Student: How does this nanobody sit on its target, the toxin YhaV?
Target: MKRKPVPEGLTVNGWTLYAHPLFLEQLEKLTLAVERAREKDPGGYASTANAKLLAALRKLMFEVIPVDPARPEFRQGGTLGPARKHWFRAKFGNGRFRLFFRYSTAAKIIILAWVNDSDTLRTYGAKTDAYAVFKTMLDKGNPPEDWNALLKASQSLAEK
Starting design: EVQLVESGGGVVQPGGSLRLSCAASGFKFVIHNLYWYRQAAGIERELIASIIIFGVTQYVDSVKGRFTISRDNSENTMYLQMNSLRAEDTGLYYCASRRPSGSRELRNIIYWGQGTLVTVSS

Predicted starting complex, target first:
């Protein structure tokens, strides 16, 4: 009998989805917060800010960005600096939130890196510019700027 | 103590159905990737179904359309609904769990259950 291969990588519209550890930690914290809210109020939790944020992230990751990660609406231009146009972001939550990502057309890979979530607003203040925070993170090397280093630090969403 | 416990195995005729459960204790598996494996006598354990973050499911071809993996985070339990069972589905069914963590140390940890036996015979 030939052994069936373990399923590899989550592919959406031909794109393989990866997440950087920064984003994985944010997803974990957010998921746990939503679960706590559901335990407290099973009928009302879906209308909480955290539940709406998690739902929006799911839609961006699986329904919006993989359609075409190169779309002009994802371009931040030179906001992170002239050498960083290869960083993209999806705006959501009435413009309050940005999910930062990169992609490689050659590899058909999208790497989801970071979002300015509620913890960011709490840590840096409600009016803190998400681009300034992410730029500082890049300047400190986390997430890595180099594509190969970024990919090596990241993992497929379906990793077993 | 971290534990995965399978239940719901049994003897069923071809064409029948069974529902397996995997209950987790000692951790909340809502942030984990979850898996069902099976092992027939004399054969290595094979992955047959997975459910990962956001409820995305994957199946091997031999069970696709007949088996459905699901999870209930409030019960800390995963399920495998097995329909249209065949003699070749006979085996020991294991659940497994892994956290997709930013830490290599944490994501290298795999938790296993002890298994539940499914026998499909006339």
């Amino acid at each position: 009998m030939k052994r069936k291969p373990v399923p590899e990588g989550l592919t959406v519209n031909g794109w393989t989805l990866y997440a950087h550890p920064l984003f994985l930690e944010q997803l974990e914290k957010l998921t746990l917060a939503v679960e706590r809210a559901r335990e407290k109020d099973p009928g009302g939790y879906a209308s909480t800010a955290n539940a709406k944020l998690l739902a929006a992230l799911r839609k961006l990751m699986f329904e919006v960005i993989p359609v075409d990660p190169a779309r002009p609406e994802f371009r931040q231009g030179g906001t992170l600096g002239p050498a960083r146009k290869h960083w993209f972001r999806a705006k959501f939550g009435n413009g309050r939130f940005r999910l930062f990502f990169r992609y490689s057309t050659a590899a058909k890979i999208i790497i989801l890196a970071w979002v300015n979530d509620s913890d960011t607003l709490r840590t840096y203040g409600a009016k803190t510019d998400a681009y300034a925070v992410f730029k500082t993170m890049l300047d400190k090397g986390n997430p890595p700027e180099d594509w190969n280093a970024l990919l090596k630090a990241s993992q497929s969403l379906a990793e077993k | 103590e971290v534990q995965l416990v399978e239940s719901g195995g049994g003897v069923v005729q071809p064409g029948g159905s069974l529902r397996l459960s995997c209950a987790a204790s000692g951790f909340k598996f809502v942030i984990h990737n979850l898996y069902w494996y099976r092992q027939a006598a004399g054969i290595e354990r094979e992955l047959i179904a997975s459910i990962i973050i956001f409820g995305v499911t994957q199946y091997v071809d031999s069970v696709k359309g007949r088996f459905t993996i699901s999870r209930d985070n409030s019960e800390n339990t995963m399920y495998l609904q097995m329909n249209s069972l065949r003699a070749e589905d006979t085996g020991l069914y294991y659940c497994a769990s892994r956290r997709p963590s930013g830490s290599r140390e944490l994501r290298n940890i795999i938790y296993w259950g002890q298994g539940t036996l499914v026998t499909v015979s006339s």

Tutor: Its CDR2 residue F54 nestles among target L27, L54, R58, M61 and F62, while CDR1 lies against the helix bearing target E28, T31 and L32. Numbering runs sequentially along each chain, without an antibody scheme. All structures and binding changes here are computed, not measured.

Student: Take I to W at position 52 and F to H at position 54. Binder I52 touches target L10, L157 and A158; F54 fills that pocket. Favourable or unfavourable?

Tutor: Predicted to be very unfavourable. No reliable pose emerges; tryptophan may be too bulky, or histidine too polar.

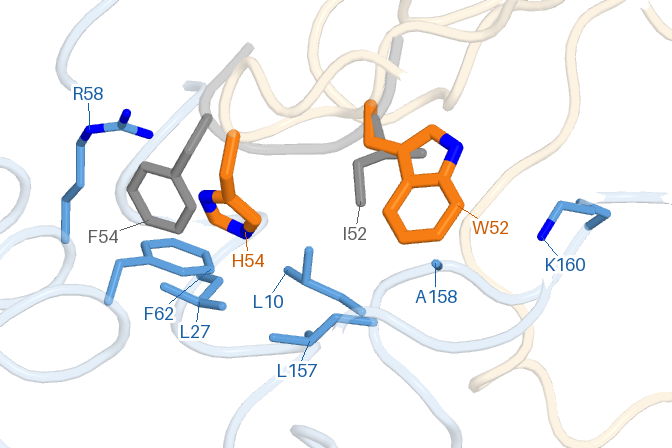
I to W at position 52 and F to H at position 54 on the parent pose, with old side chains gray, new ones orange, and target residues including L10 and F62 blue. These views use one predicted model apiece and draw its polar contacts as dashes; the text goes by what most predictions agree on, which may be fewer bonds.

Student: Characterise K to I at position 28 with N to Q at position 33. Binder K28 pairs with target E39; N33 grazes target L157 to E159.

Tutor: Greatly impaired predicted binding, with no dependable placement. Losing the salt bridge may contribute.

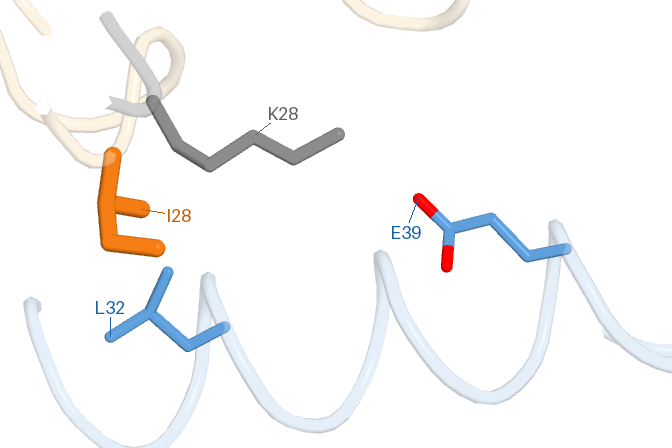
K to I at position 28 on the parent pose, near target L32 and E39.

Student: Stronger or weaker: I to D at position 31, F to V at 54 and S to T at 101? The originals respectively touch target E28, T31 and L32, fill the pocket, and brush target L24 and Q155.

Tutor: Much weaker, computationally, and the pose is uncertain. Aspartate could repel target E28, and valine may underfill the pocket.

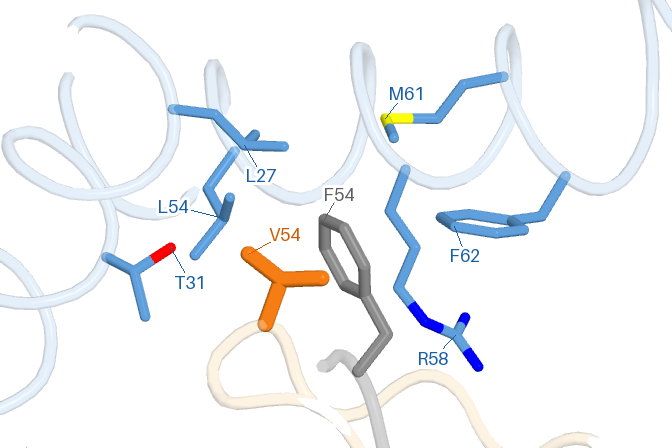
F to V at position 54, among target L27, M61 and F62.

Student: Do V to E at position 30, I to D at 52 and R to E at 107 strengthen the hold? The originals meet target T31, L10 and, faintly, Q155, respectively.

Tutor: No, predicted binding gets far weaker, without a convincing pose. Burying a charge beside leucines is plausibly costly.

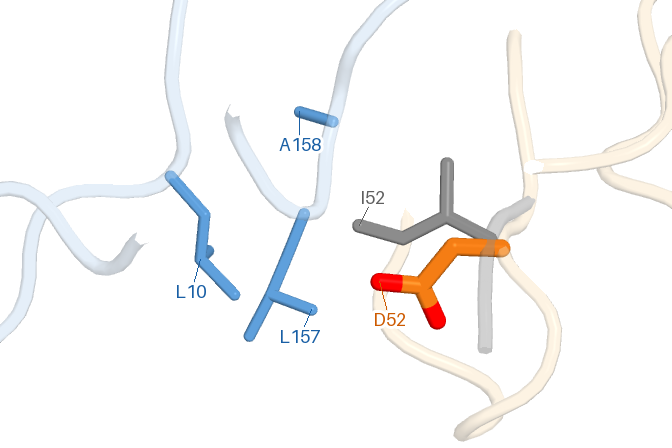
I to D at position 52 on the parent pose, near target L10 and L157.

Student: Should we expect improvement from N to I at position 33 and R to Y at 107? Both originals skim the target's tail.

Tutor: No, expect a decline. Binder Y107 contacts target Q155 and E159 and hydrogen-bonds to the S156 backbone. But the pose shifts, and binder L47 and R98 lose packing against target P7 and K160, perhaps outweighing those gains.

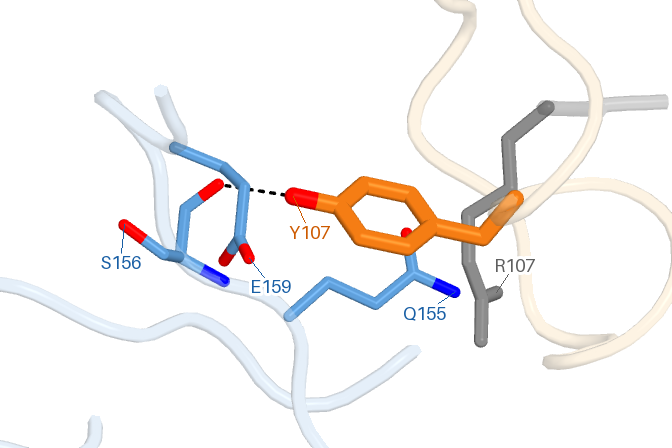
R to Y at position 107, beside target Q155, S156 and E159.

Student: Consider R to S at position 99, P to R at 100 and G to N at 102. Binder R99 pairs with target E28; the others graze target L24. Favourable or unfavourable?

Tutor: Unfavourable in the prediction. Binder R100 takes over the salt bridge, S99 has no stable partner, and N102 hydrogen-bonds to target E25. These contacts don't explain the decline.

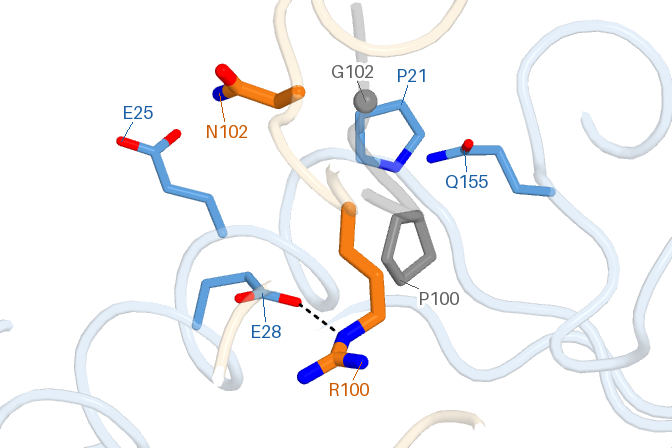
P to R at position 100 and G to N at 102, near target E25 and E28.

Student: Characterise V to L at position 30, Y to W at 35 and I to D at 53. Binder V30 touches target T31, Y35 touches target E159 and K160, and I53 touches target L157.

Tutor: Severely impaired modelled binding, with no trustworthy pose. Aspartate in a hydrophobic spot is one suspect.

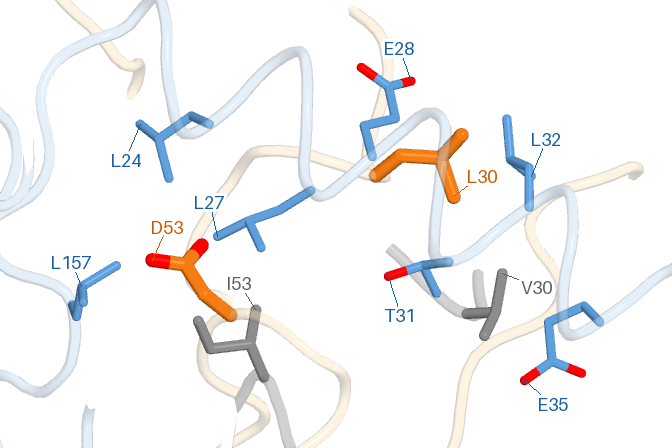
V to L at position 30 and I to D at 53, near target T31 and L157.

Student: Stronger or weaker with V to H at position 30 and N to I at 33, which respectively touch target T31 and skim the tail?

Tutor: Predicted to be far weaker, with placement unresolved. Histidine may fit poorly against the helix, though neither mutation is isolated.

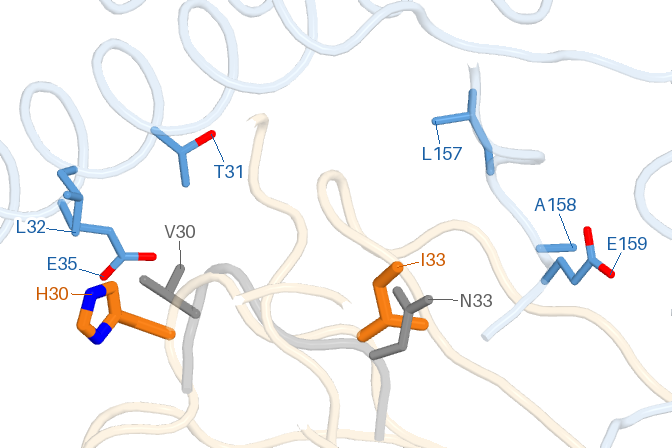
V to H at position 30 and N to I at 33, near target T31 and L157.

Student: Binder R98 holds target K160, and R99 pairs with target E28. Do R to L at position 98 and R to G at 99 tighten the grip?

Tutor: No, computed binding weakens. No clear pose forms, possibly because both polar attachments are removed.

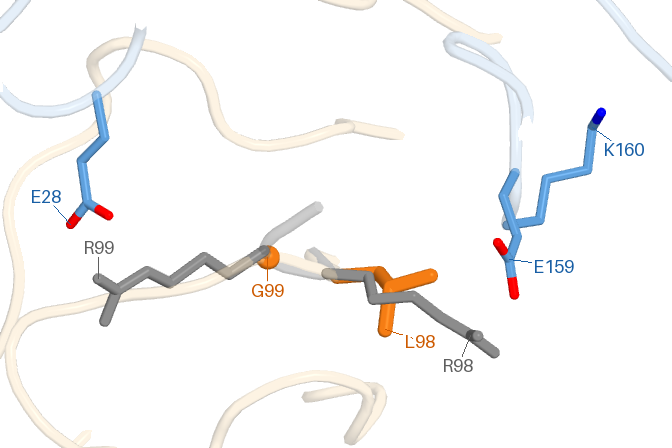
R to L at position 98 and R to G at 99 on the parent pose, near target E28 and K160.

Student: Should T to I at position 57 and Q to R at 58 help? Binder T57 has no lasting contact; Q58 brushes target E8, G9 and A158.

Tutor: Yes, improvement is expected, and this becomes the parent sequence. Binder I57 stays unengaged, while binder R58 grazes target P7, G9, L10 and A158. Binder I53 gains target L27, and L47 loses target K160. Subtle reseating may help, but the contacts give no clear explanation.

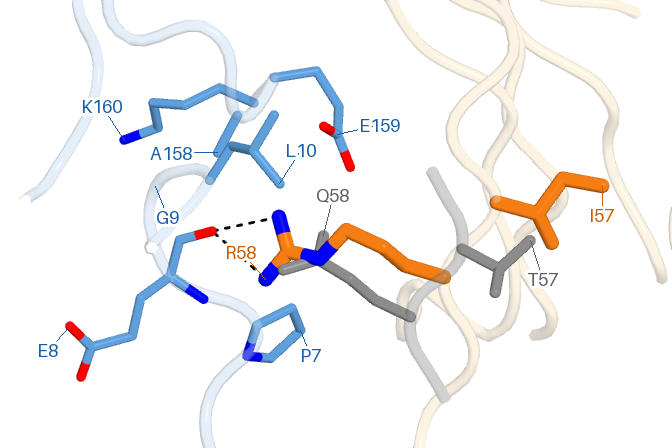
T to I at position 57 and Q to R at 58, near target P7 to L10.

Student: Favourable or unfavourable: V to T at position 56 and G to I at 102? Binder V56 rests on target F62; G102 skims target P21 and E25.

Tutor: Strongly unfavourable by prediction, with no settled pose. A hydroxyl may suit target F62 poorly, or isoleucine may restrict CDR3's shape.

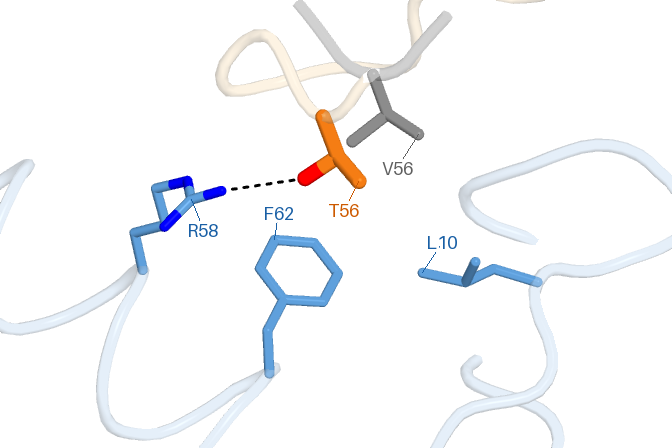
V to T at position 56, near target L10, R58 and F62.

Student: Characterise N to Q at position 33, F to L at 54 and I to R at 110. Binder F54 occupies the pocket; the others lightly touch the target's tail.

Tutor: Improved predicted binding, so all three join the parent sequence. Binder L54 keeps most pocket contacts and makes a backbone hydrogen bond to target R58. Binder R110 forms a salt bridge with target E159, Q33 grazes target L157, and I52 gains target F62. Adding a charge pair while keeping the pocket filled may explain it.

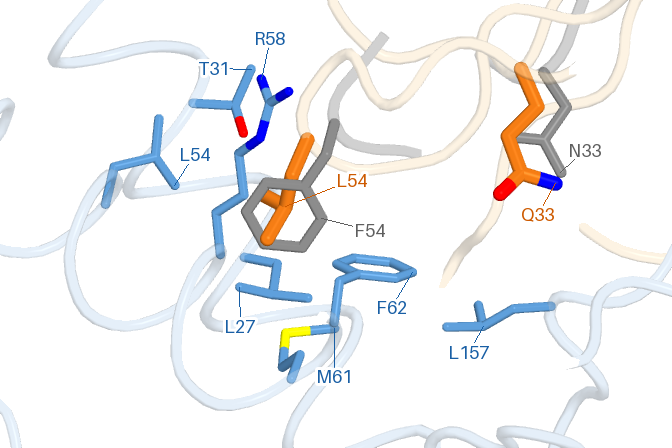
F to L at position 54 and N to Q at 33, near target L27, F62 and L157.

Student: Stronger or weaker with I to H at position 31, S to N at 101 and R to F at 107? Binder I31 lies on the helix, S101 brushes target L24, and R107 holds target A153 and Q155.

Tutor: Much weaker in the model, with no credible pose. Phenylalanine cannot replace arginine's hydrogen bond to the target A153 backbone, and histidine may disturb helix packing.

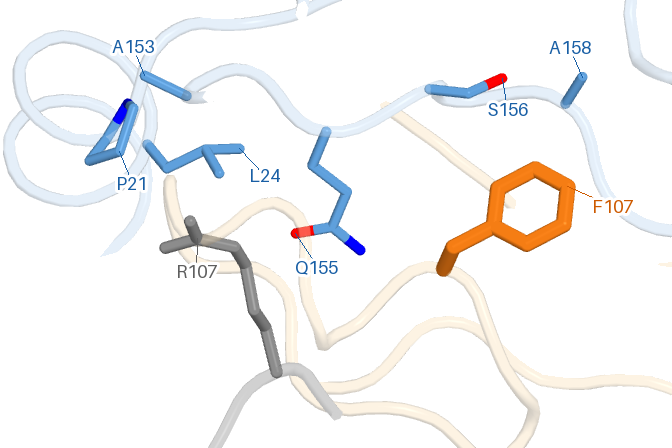
R to F at position 107 on the parent pose, near target A153 and Q155.

Student: Do K to M at position 28, Q to V at 33 and P to V at 100 strengthen the hold? The originals only graze target L32, L157 and L24, respectively.

Tutor: No, predicted binding falls sharply, and the pose is unclear. Such faint contacts don't explain it; loop shape might.

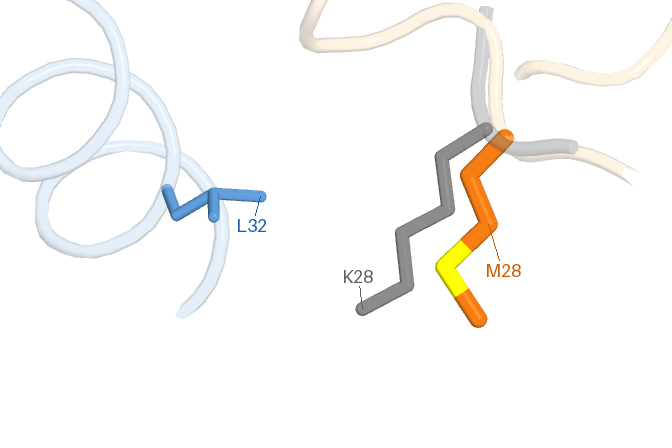
K to M at position 28 on the parent pose, near target L32.

Student: Should we expect gains from I to L at position 31, I to M at 52 and I to V at 53? Binder I31 meets the helix, I52 meets target L10 and F62, and I53 meets target L27, F62 and L157.

Tutor: No, expect a steep decline. Binder L31 loses target T31, M52 packs only against target A158, and V53 keeps only target L157. Despite new hydrogen bonds elsewhere, side-chain shape seems to matter beyond hydrophobicity.

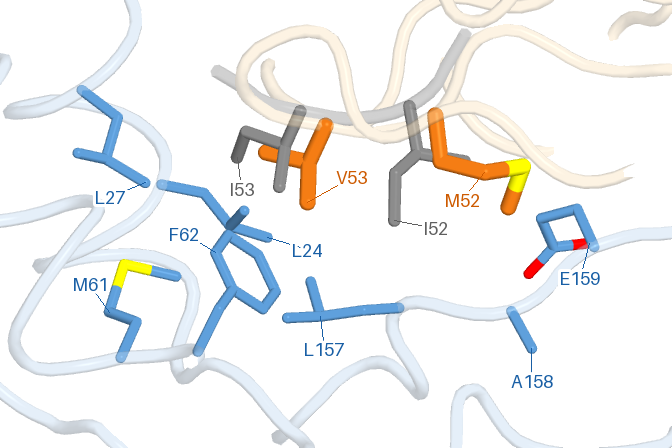
I to M at position 52 and I to V at 53, near target F62, L157 and A158.

Student: Are Y to W at position 35 and G to I at 102 favourable or unfavourable? Binder Y35 rests against target E159; G102 skims target P21, L24 and E25.

Tutor: Very unfavourable, as modelled. Binder W35 meets target K160 instead, I102 remains peripheral, and I52 loses target F62. Extra bulk may unsettle the fit.

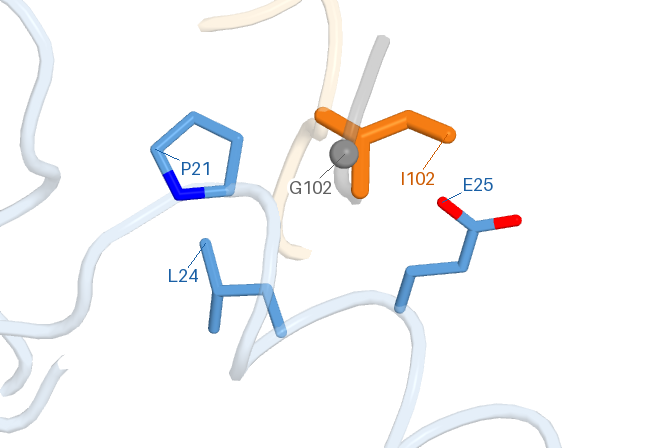
G to I at position 102, near target P21, L24 and E25.

Student: Which design comes out best?

Tutor: This one: EVQLVESGGGVVQPGGSLRLSCAASGFKFVIHQLYWYRQAAGIERELIASIIILGVIRYVDSVKGRFTISRDNSENTMYLQMNSLRAEDTGLYYCASRRPSGSRELRNIRYWGQGTLVTVSS

It carries N to Q at position 33, F to L at 54, T to I at 57, Q to R at 58 and I to R at 110. Its predicted binding is far better than the start's, with moderate confidence in the interface.

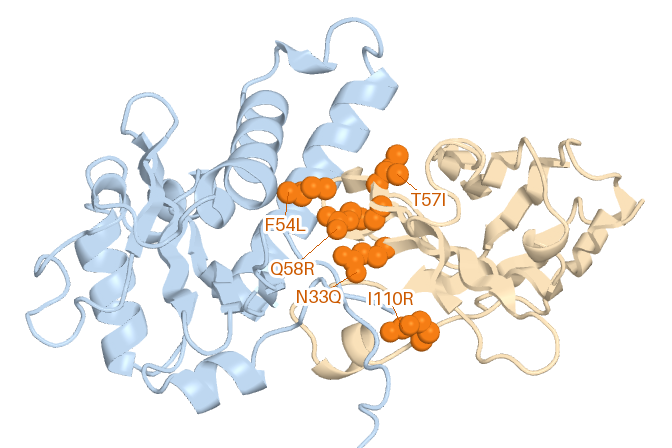
The final complex, with target pale blue, binder pale orange and mutated side chains as orange spheres.

Student: What does this target want from a binder?

Tutor: The predictions favour a hydrophobic CDR2, with binder I52, I53, L54 and V56 around target F62, plus I31 on the neighbouring helix. Around these they favour arginines: binder R99 and R110 pair with target E28 and E159, while binder R58, R98 and R107 hydrogen-bond to the target backbone. They disfavour designs with polar or acidic residues in those hydrophobic positions, reshaped isoleucines, or extra bulk at binder positions 35 and 102. Because the mutations come in groups, each individual preference remains an inference.